Phytoene synthase catalyses the first committed step of carotenoid biosynthesis. The site considered here is mostly helical: a nonpolar stretch near the C-terminus lies beside an N-terminal segment bearing leucines and arginines.

Target sequence: MSVAADTSFTHFTRTAERAANQVISAYSTSFGLACRLLGSRHRQHVRNIYALVRVADELVDGVTAEAGLSYQEQCDALTHFIAETHRAVKLGYSSDLIIHAFAQTARTAGIDDSLIDPFFDSMRMDLGERSEAPAAPLRFDSDAHDGYVHGSAEVVGLMCLRVFMRDENIDDGDAAALEYGASRLGAAFQNINFLRDLADDTTRLGRSYLGTSDHLEDRDRMEWVSTIRAQLADANAVIPMLPRDARAAVRSALALFQALTDRIEQTTVDELYRHRVRVPDAVKAGLAARAVASTWMELHR

Starting minibinder, 73 residues: GYWHLLHLALLAPIIRELERRGGRRARRILRKARRAYRKIRRQYEAGDDDRELTARLFSDAIDVFAEFNDLMQ

This is the structural model for those sequences.
């Protein structure tokens, strides 16, 4: 089913996609670079996913409090956002431009409640950490830890995978391998972010996630670096199974995560608590170019 | 340095393939690729350390890579 003619609906949807693109531009340059390397059939869908994720993150990260909302009003805002997202995926429309664009992607790529629900559960958990609950840090048991990582980062990777693979015919074994790799990439990203954000007082949940309420130690940092590298290796192993027009972008993201991990390894814990680890923009672009080279050499062997 | 040479090494064969292929779409991409190549080479040969300019030039090259990949689908 193709909508070739311009209709008011197609105009509205393109407008919603431009709004999603503005959200990405305003909040993330690193994602924007990797996303530009995607084939045209994937690019806007991935932008729509990340715009939804970014808006949800801002809702729970304090923007609602800065707007003067009480805690209950913040909870109501999240409940409304969640309900509207589910409604829009079911109906194919929302007057919320970001949700509308996401709903088109979700319907096109088969992103359903199995991915959307865990994402929103993690957003509820993030908002709960800003409540007037006891001051003692939340400690994750093994099941809560796995559930939080799954909802906060792994499902975003799995949503993108649904986009990449929507026109592909693969067996269940290959699908499972790809899902594992995508989940590992998302988990690596989450772990990197928690480590690079140690200097940021608003990452209270991240400190509980890393298993320390007071201070991460150098041994802990090195164990996390080792975990992240294993996750990235698992993700790297499945990249050749992706469509040709998604490989360079994913390799670019993976290369950036490797570079961040290398910098975290070379940064003392005391410095991680003082300064956020970053990769300069020119180096990010260089890593993206190297990802293109690797993909091009693979395809022309 | 290194990153400049990498970009030039990638752009050169892309330019050659676009010249060989021909057509309206390839010519449009070819103009962008040639412009990106010249600007990056000029900055490299001049020893220009302007980091903001470097990031912009490499970003322009990313657009060329993406458009080339789309064309070759």
């Amino acid at each position: 089913m193709s909508v070739a003619a311009d209709t008011s609906f197609t105009h509205f949807t393109r407008t919603a996609e431009r709004a999603a693109n503005q959200v990405i531009s305003a909040y993330s340059t690193s994602f924007g670079l990797a996303c530009r390397l995607l084939g045209s059939r994937h690019r806007q869908h991935v932008r729509n996913i990340y715009a939804l994720v970014r808006v949800a993150d801002e809702l729970v990260d304090g923007v609602t409090a800065e707007a003067g909302l009480s805690y209950q009003e913040q909870c109501d805002a999240l409940t409304h956002f969640i309900a509207e997202t589910h409604r829009a995926v079911k109906l194919g429309y929302s007057s919320d431009l970001i949700i509308h664009a996401f709903a088109q992607t979700a319907r096109t790529a088969g992103i359903d409640d199995s991915l959307i629900d865990p994402f929103f559960d993690s957003m509820r958990m993030d908002l709960g950490e800003r409540s007037e609950a006891p001051a003692a840090p939340l400690r994750f048991d093994s099941d809560a830890h796995d559930g939080y990582v799954h909802g906060s980062a792994e499902v975003v990777g799995l949503m993108c995978l649904r986009v990449f693979m929507r026109d592909e015919n693969i067996d269940d074994g290959d699908a499972a391998a790809l899902e594992y790799g995508a989940s590992r990439l998302g988990a690596a990203f989450q772990n990197i972010n928690f480590l690079r954000d140690l200097a940021d007082d608003t990452t209270r949940l991240g400190r509980s996630y890393l298993g320390t309420s007071d201070h991460l130690e150098d041994r802990d940092r090195m164990e996390w670096v080792s975990t992240i590298r294993a996750q990235l290796a698992d993700a790297n192993a499945v990249i050749p199974m992706l469509p040709r027009d998604a490989r360079a972008a994913v390799r670019s993201a993976l290369a950036l995560f490797q570079a961040l991990t290398d910098r975290i390894e070379q940064t003392t814990v005391d410095e991680l608590y003082r300064h956020r680890v970053r990769v300069p923009d020119a180096v990010k672009a260089g890593l993206a170019a190297r990802a293109v080279a690797s993909t091009w050499m693979e395809l022309h062997r | 340095g290194y990153w400049h040479l990498l970009h030039l090494a990638l752009l050169a064969p892309i330019i050659r393939e676009l010249e060989r292929r021909g057509g309206r779409r390839a010519r449009r991409i070819l103009r962008k690729a040639r412009r990106a190549y010249r600007k990056i080479r000029r900055q490299y040969e001049a020893g220009d350390d302007d980091r903001e300019l470097t990031a912009r030039l490499f970003s322009d090259a990313i657009d060329v890579f993406a458009e080339f990949n789309d064309l070759m689908q």

Binder helix 1 lies along the target's C-terminal helix, from G286 to W296. Binder helix 3 meets the same helix and also reaches target L33, R36, L37, S40 and R43. All structures and binding outcomes here are computed predictions, not measurements. Each mutant is made from, and compared with, the best design so far, called the incumbent. Mutations always refer to the binder.

## Mutant 1: W3F+F65L

In helix 1, W3 rests against target G286, L287 and R290, while F65 in helix 3 covers target A289 and V292. With both side chains made smaller, the mutant is predicted to bind more weakly and is set aside. No reliable bound structure emerges, so contacts cannot explain the loss.

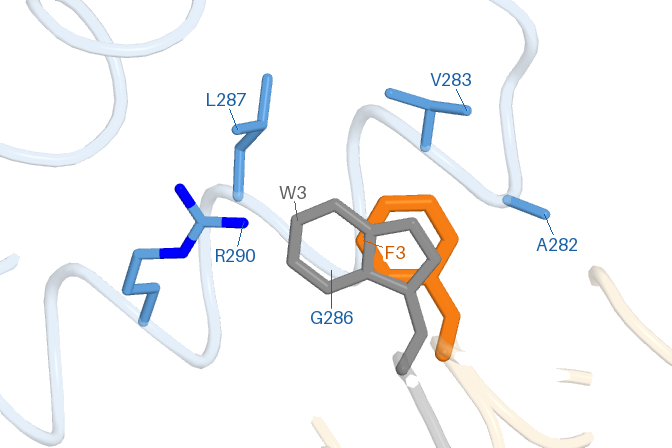
W3F beside target V283, G286, L287 and R290, with the old side chain in gray, the new one in orange and target residues in blue. Dashes in these pictures mark polar contacts in a single prediction; the discussion ignores those that don't recur across predictions.

## Mutant 2: S59V+D70E

On helix 3, S59 hydrogen-bonds to target R36, and D70 engages the target's S40 backbone and forms a salt bridge with its R43. Predicted affinity is essentially unchanged, and the starting design stays. V59 now lies against R36 without hydrogen bonds, while E70 gives up the salt bridge but bonds further to S40. These exchanges may roughly cancel.

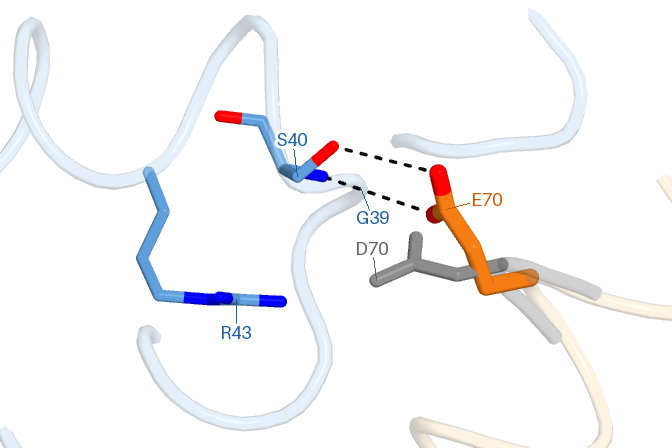
D70E with target G39, S40 and R43.

## Mutant 3: A55Y+F58E

Earlier in helix 3, A55 touches target D281, and F58 sits over target A282 and A285. This mutant is expected to be a far weaker binder and is dropped. It cannot be placed confidently on the target. Burying a carboxylate against alanines could be costly, as could crowding tyrosine into an alanine's space, but the two effects are not separated.

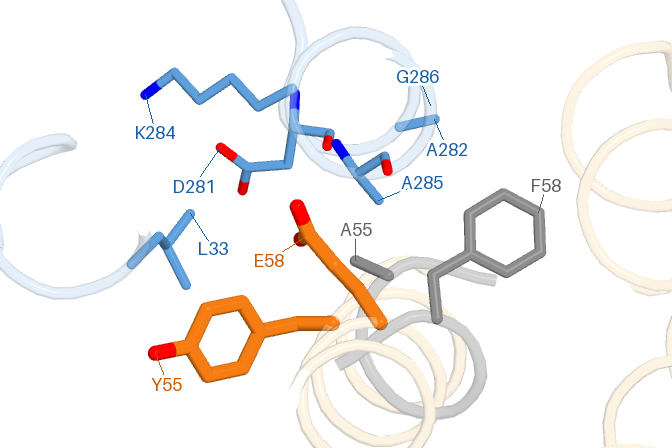
A55Y+F58E near target D281, A282 and A285.

## Mutant 4: W3F+R51E

W3, which contacts target G286, L287 and R290, is mutated again, now with R51, a helix 3 residue lacking a steady partner. The pair is expected to enhance affinity, and the mutant becomes the incumbent. F3 lies on target V283, G286 and L287, and E51 grazes target P280 and A282. Either mutation may supply the gain. Since W3F is acceptable here, F65L is the likelier liability in mutant 1.

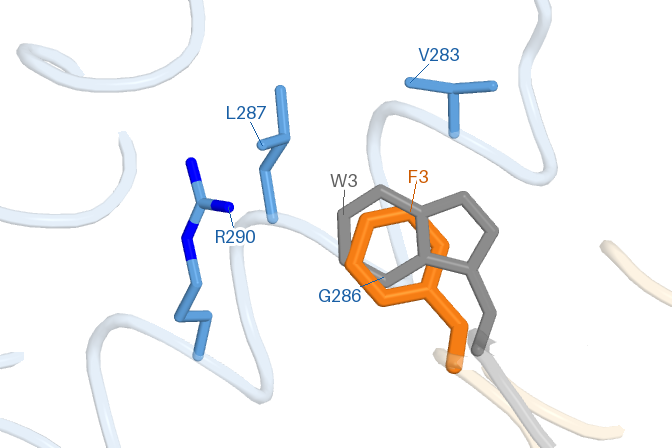
W3F among target V283, G286, L287 and R290.

## Mutant 5: F3W+S59F

F3, on target V283, G286 and L287, reverts to tryptophan, and phenylalanine replaces the serine bonded to target R36. Binding is predicted to stay about level, so neither mutation is kept. W3 recovers its original contacts, and F59 leaves R36 for target T29, L33, D281 and A285. New packing may merely repay the lost hydrogen bonds.

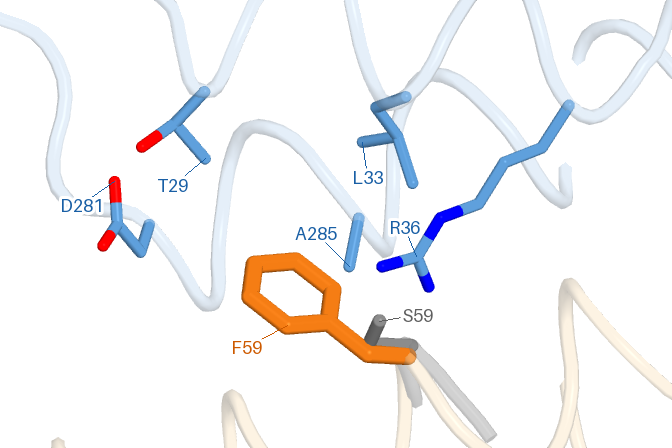
S59F with target T29, L33, R36, D281 and A285.

## Mutant 6: H7F+F68Y

H7 in helix 1 touches only target A289, and F68 in helix 3 makes no lasting contact. The mutant is predicted to bind much more tightly and takes over as incumbent. F7 spreads across target A285, G286 and A289, while Y68 reaches target W296. Glycine and alanines leave a shallow nonpolar surface that plausibly suits a phenyl ring better than a polar imidazole, although the gain cannot be divided between the mutations.

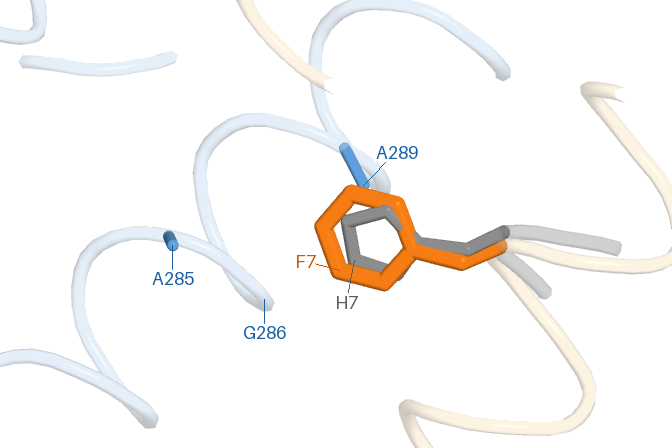
H7F against target A285, G286 and A289.

## Mutant 7: F3M+D63N

In the incumbent, F3 contacts target V283, G286 and R290, and D63 in helix 3 forms a salt bridge with target R36. Replacing both is expected to reduce affinity sharply, and the incumbent stands. M3 retains only G286. N63 still hydrogen-bonds to R36 but has no charge, and the backbone hydrogen bond between binder S59 and R36 disappears. Lost ring packing and lost charge pairing may both contribute.

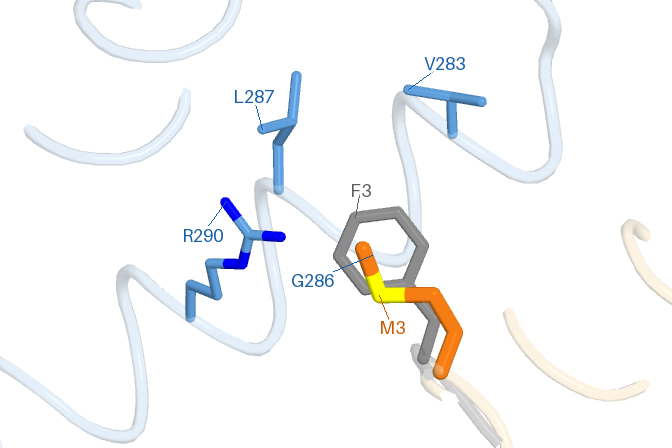
F3M beside target V283, G286, L287 and R290.

## Mutant 8: A55G+I62V

Each mutation removes one carbon from helix 3, where A55 meets target D281 and A282 and I62 nestles among target L33, L37, A288 and A289. The expected result is a weaker binder, which is not retained. G55 scarcely reaches its partners, and V62 keeps the leucines but trades A288 and A289 for A285. Looser packing is a likely cause, and glycine may also destabilize the helix.

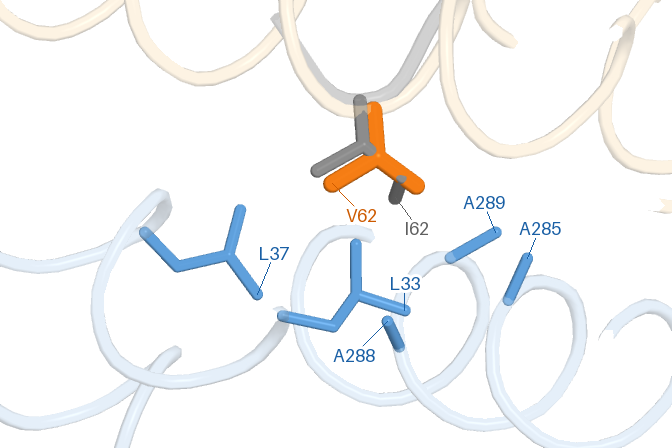
I62V amid target L33, L37, A285, A288 and A289.

## Mutant 9: I14L+D63E

I14 in helix 1 leans on target W296, and D63 pairs with target R36. The mutant is predicted to bind more weakly and is discarded. Both new residues only brush those partners. Binder N69 also loses its hydrogen bond and packing with W296, and binder S59 its backbone hydrogen bond with R36. Because charge and hydrophobicity are preserved, side-chain geometry appears to matter at one or both positions.

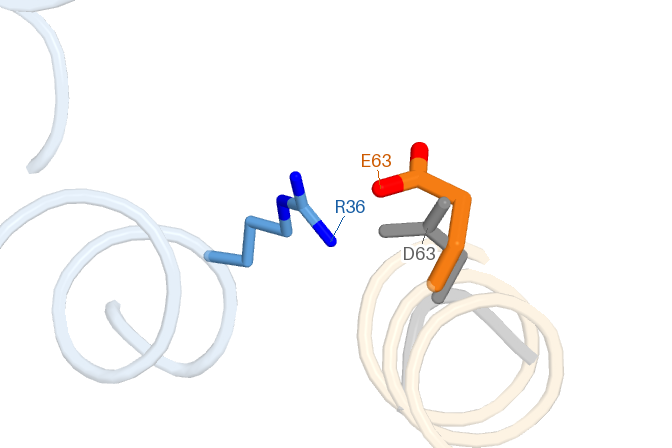
D63E next to target R36.

## Mutant 10: L6W

L6 in helix 1 lies against target A289 and R290. Tryptophan here is expected to reduce affinity greatly, so leucine stays. W6 abandons both partners and touches target A293 instead, which suggests that the indole is too bulky for the space leucine fills.

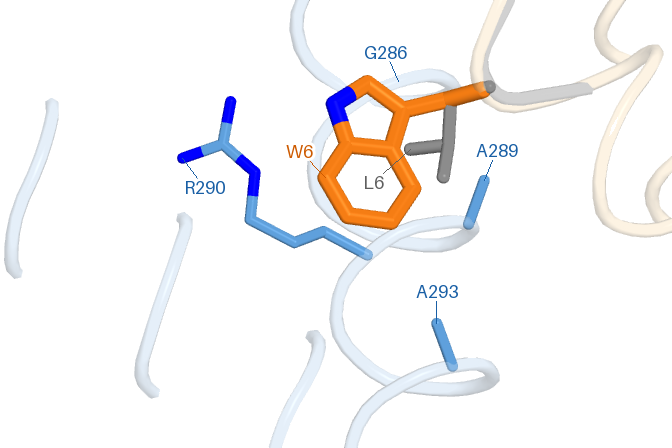
L6W with target G286, A289, R290 and A293.

## Mutant 11: F3L+S59F

Leucine replaces the ring on target V283, G286 and R290, and S59, the partner of target R36, again becomes phenylalanine. Weaker binding is predicted, leaving the incumbent in place. L3 holds only G286, while F59 settles on target L33, D281 and A285. S59F was tolerated alongside tryptophan at position 3, so losing the aromatic ring is the likelier cause, though the backgrounds differ.

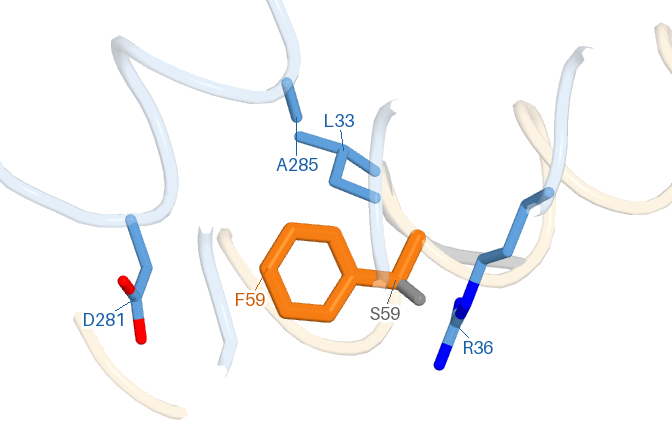
S59F near target L33, R36, D281 and A285.

## Mutant 12: P13H

P13 in helix 1 touches target W296 in the starting design but has no stable contact in the incumbent. With histidine, the design is expected to be a stronger binder, and it becomes the new incumbent. H13 rests against W296, while binder N69 stops packing there but keeps its hydrogen bond. The gain may come from contact between the rings, from removing a proline that strains the helix, or from both.

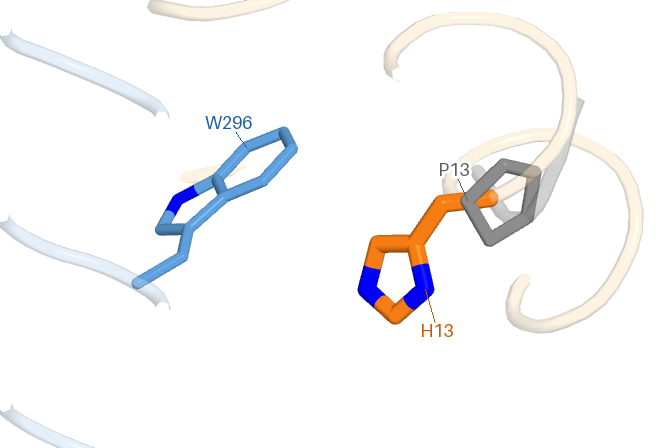
P13H beside target W296.

## Mutant 13: F7M+I62V

F7 covers target A285, G286 and A289, and I62 links target L33 and L37 with A288 and A289. This mutant is predicted to bind more weakly and is not carried forward. M7 loses G286, and V62 shifts as it does in mutant 8. Both probably cover the target helix less well, but I62V is never tested alone.

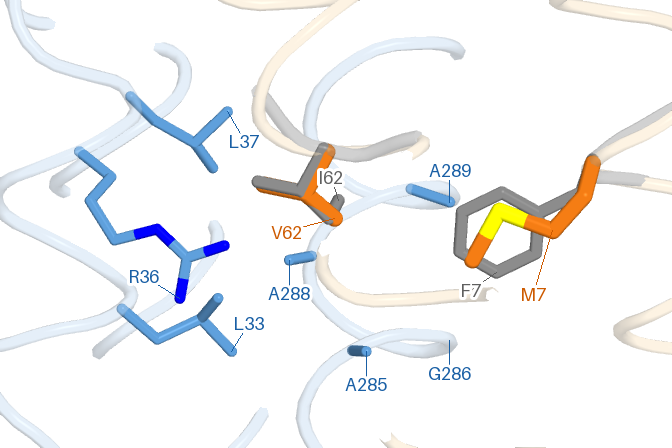
F7M+I62V with target L33, L37, A285, G286, A288 and A289.

## Mutant 14: F7A

The ring over target A285, G286 and A289 is cut back to a methyl group. A far weaker binder is expected, and F7 is retained. A7 makes no persistent contact, and helix 3 is affected too: binder F58 loses target A282 while gaining G286, and binder I62 loses target A289. This single mutation isolates the importance of F7, which may both fill the shallow patch and help seat the neighbouring helix.

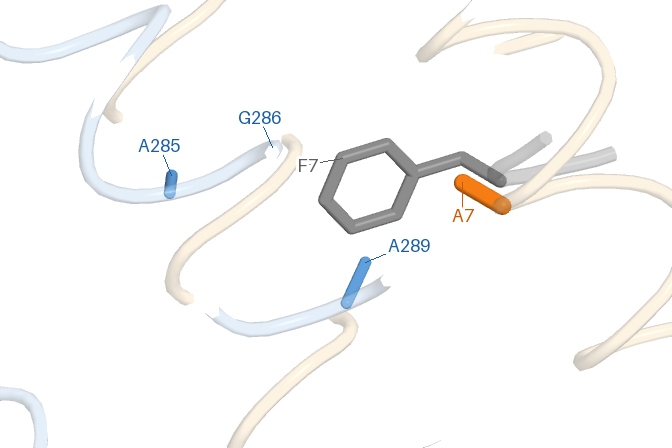
F7A over target A285, G286 and A289.

## Mutant 15: S59Q

S59 has both a side-chain and a backbone hydrogen bond with target R36. Glutamine leaves predicted affinity much the same, and the incumbent remains. Q59 preserves only the backbone bond, suggesting that the serine hydroxyl contributes little, in keeping with mutants 2 and 5.

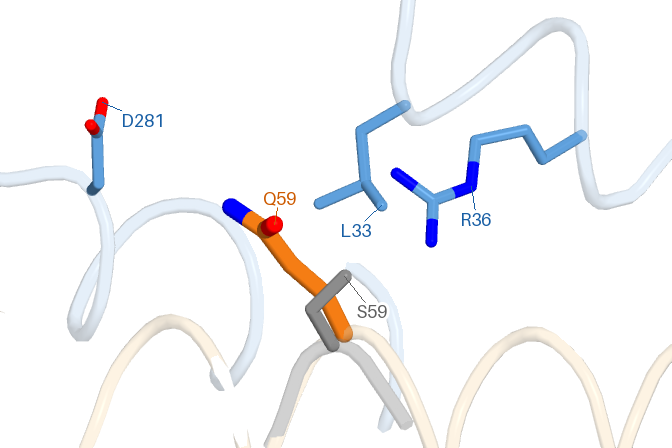
S59Q with target L33, R36 and D281.

## What the predictions favor

The best design is mutant 12, which carries W3F+H7F+P13H+R51E+F68Y. It is predicted to bind much more tightly than the starting design, and its interface is modelled with confidence.

Final sequence: GYFHLLFLALLAHIIRELERRGGRRARRILRKARRAYRKIRRQYEAGDDDEELTARLFSDAIDVFAEYNDLMQ

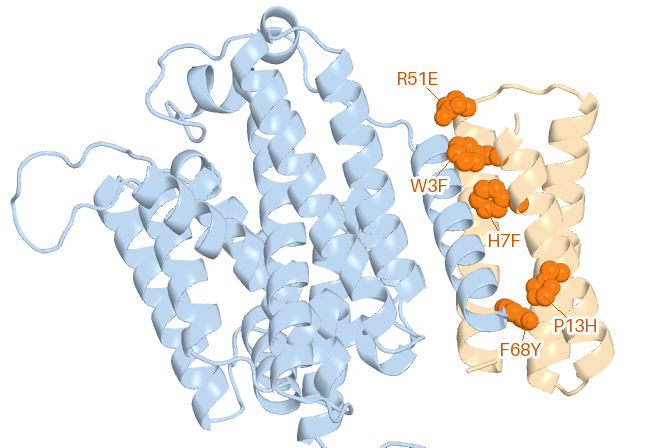
The final complex, with the target in pale blue, the binder in pale orange and side chains that differ from the start as orange spheres.

The predictions favor a binder that lays well-fitted nonpolar side chains over the small residues of the target's C-terminal helix. The clearest preferences are phenylalanine at binder position 7 and leucine rather than tryptophan at 6. Paired mutations suggest, less firmly, an aromatic ring at 3, phenylalanine at 58 and 65, isoleucine at 62 and alanine at 55. Further along, binder L10, H13, I14, Y68 and N69 gather around target W296, with histidine preferred to proline at 13.

On the polar side, the predictions favor aspartate at binder position 63 opposite target R36, although its replacements are tested only in pairs. Position 59 appears permissive, and 70 seems to accept either acidic residue. The changes to avoid are those that accompany weaker predicted binding: removing the rings at 3, 7 or 65, adding bulk at 6, placing a charge at 58, resizing 55, shortening 62, altering the branching at 14, and changing the charge or length of 63.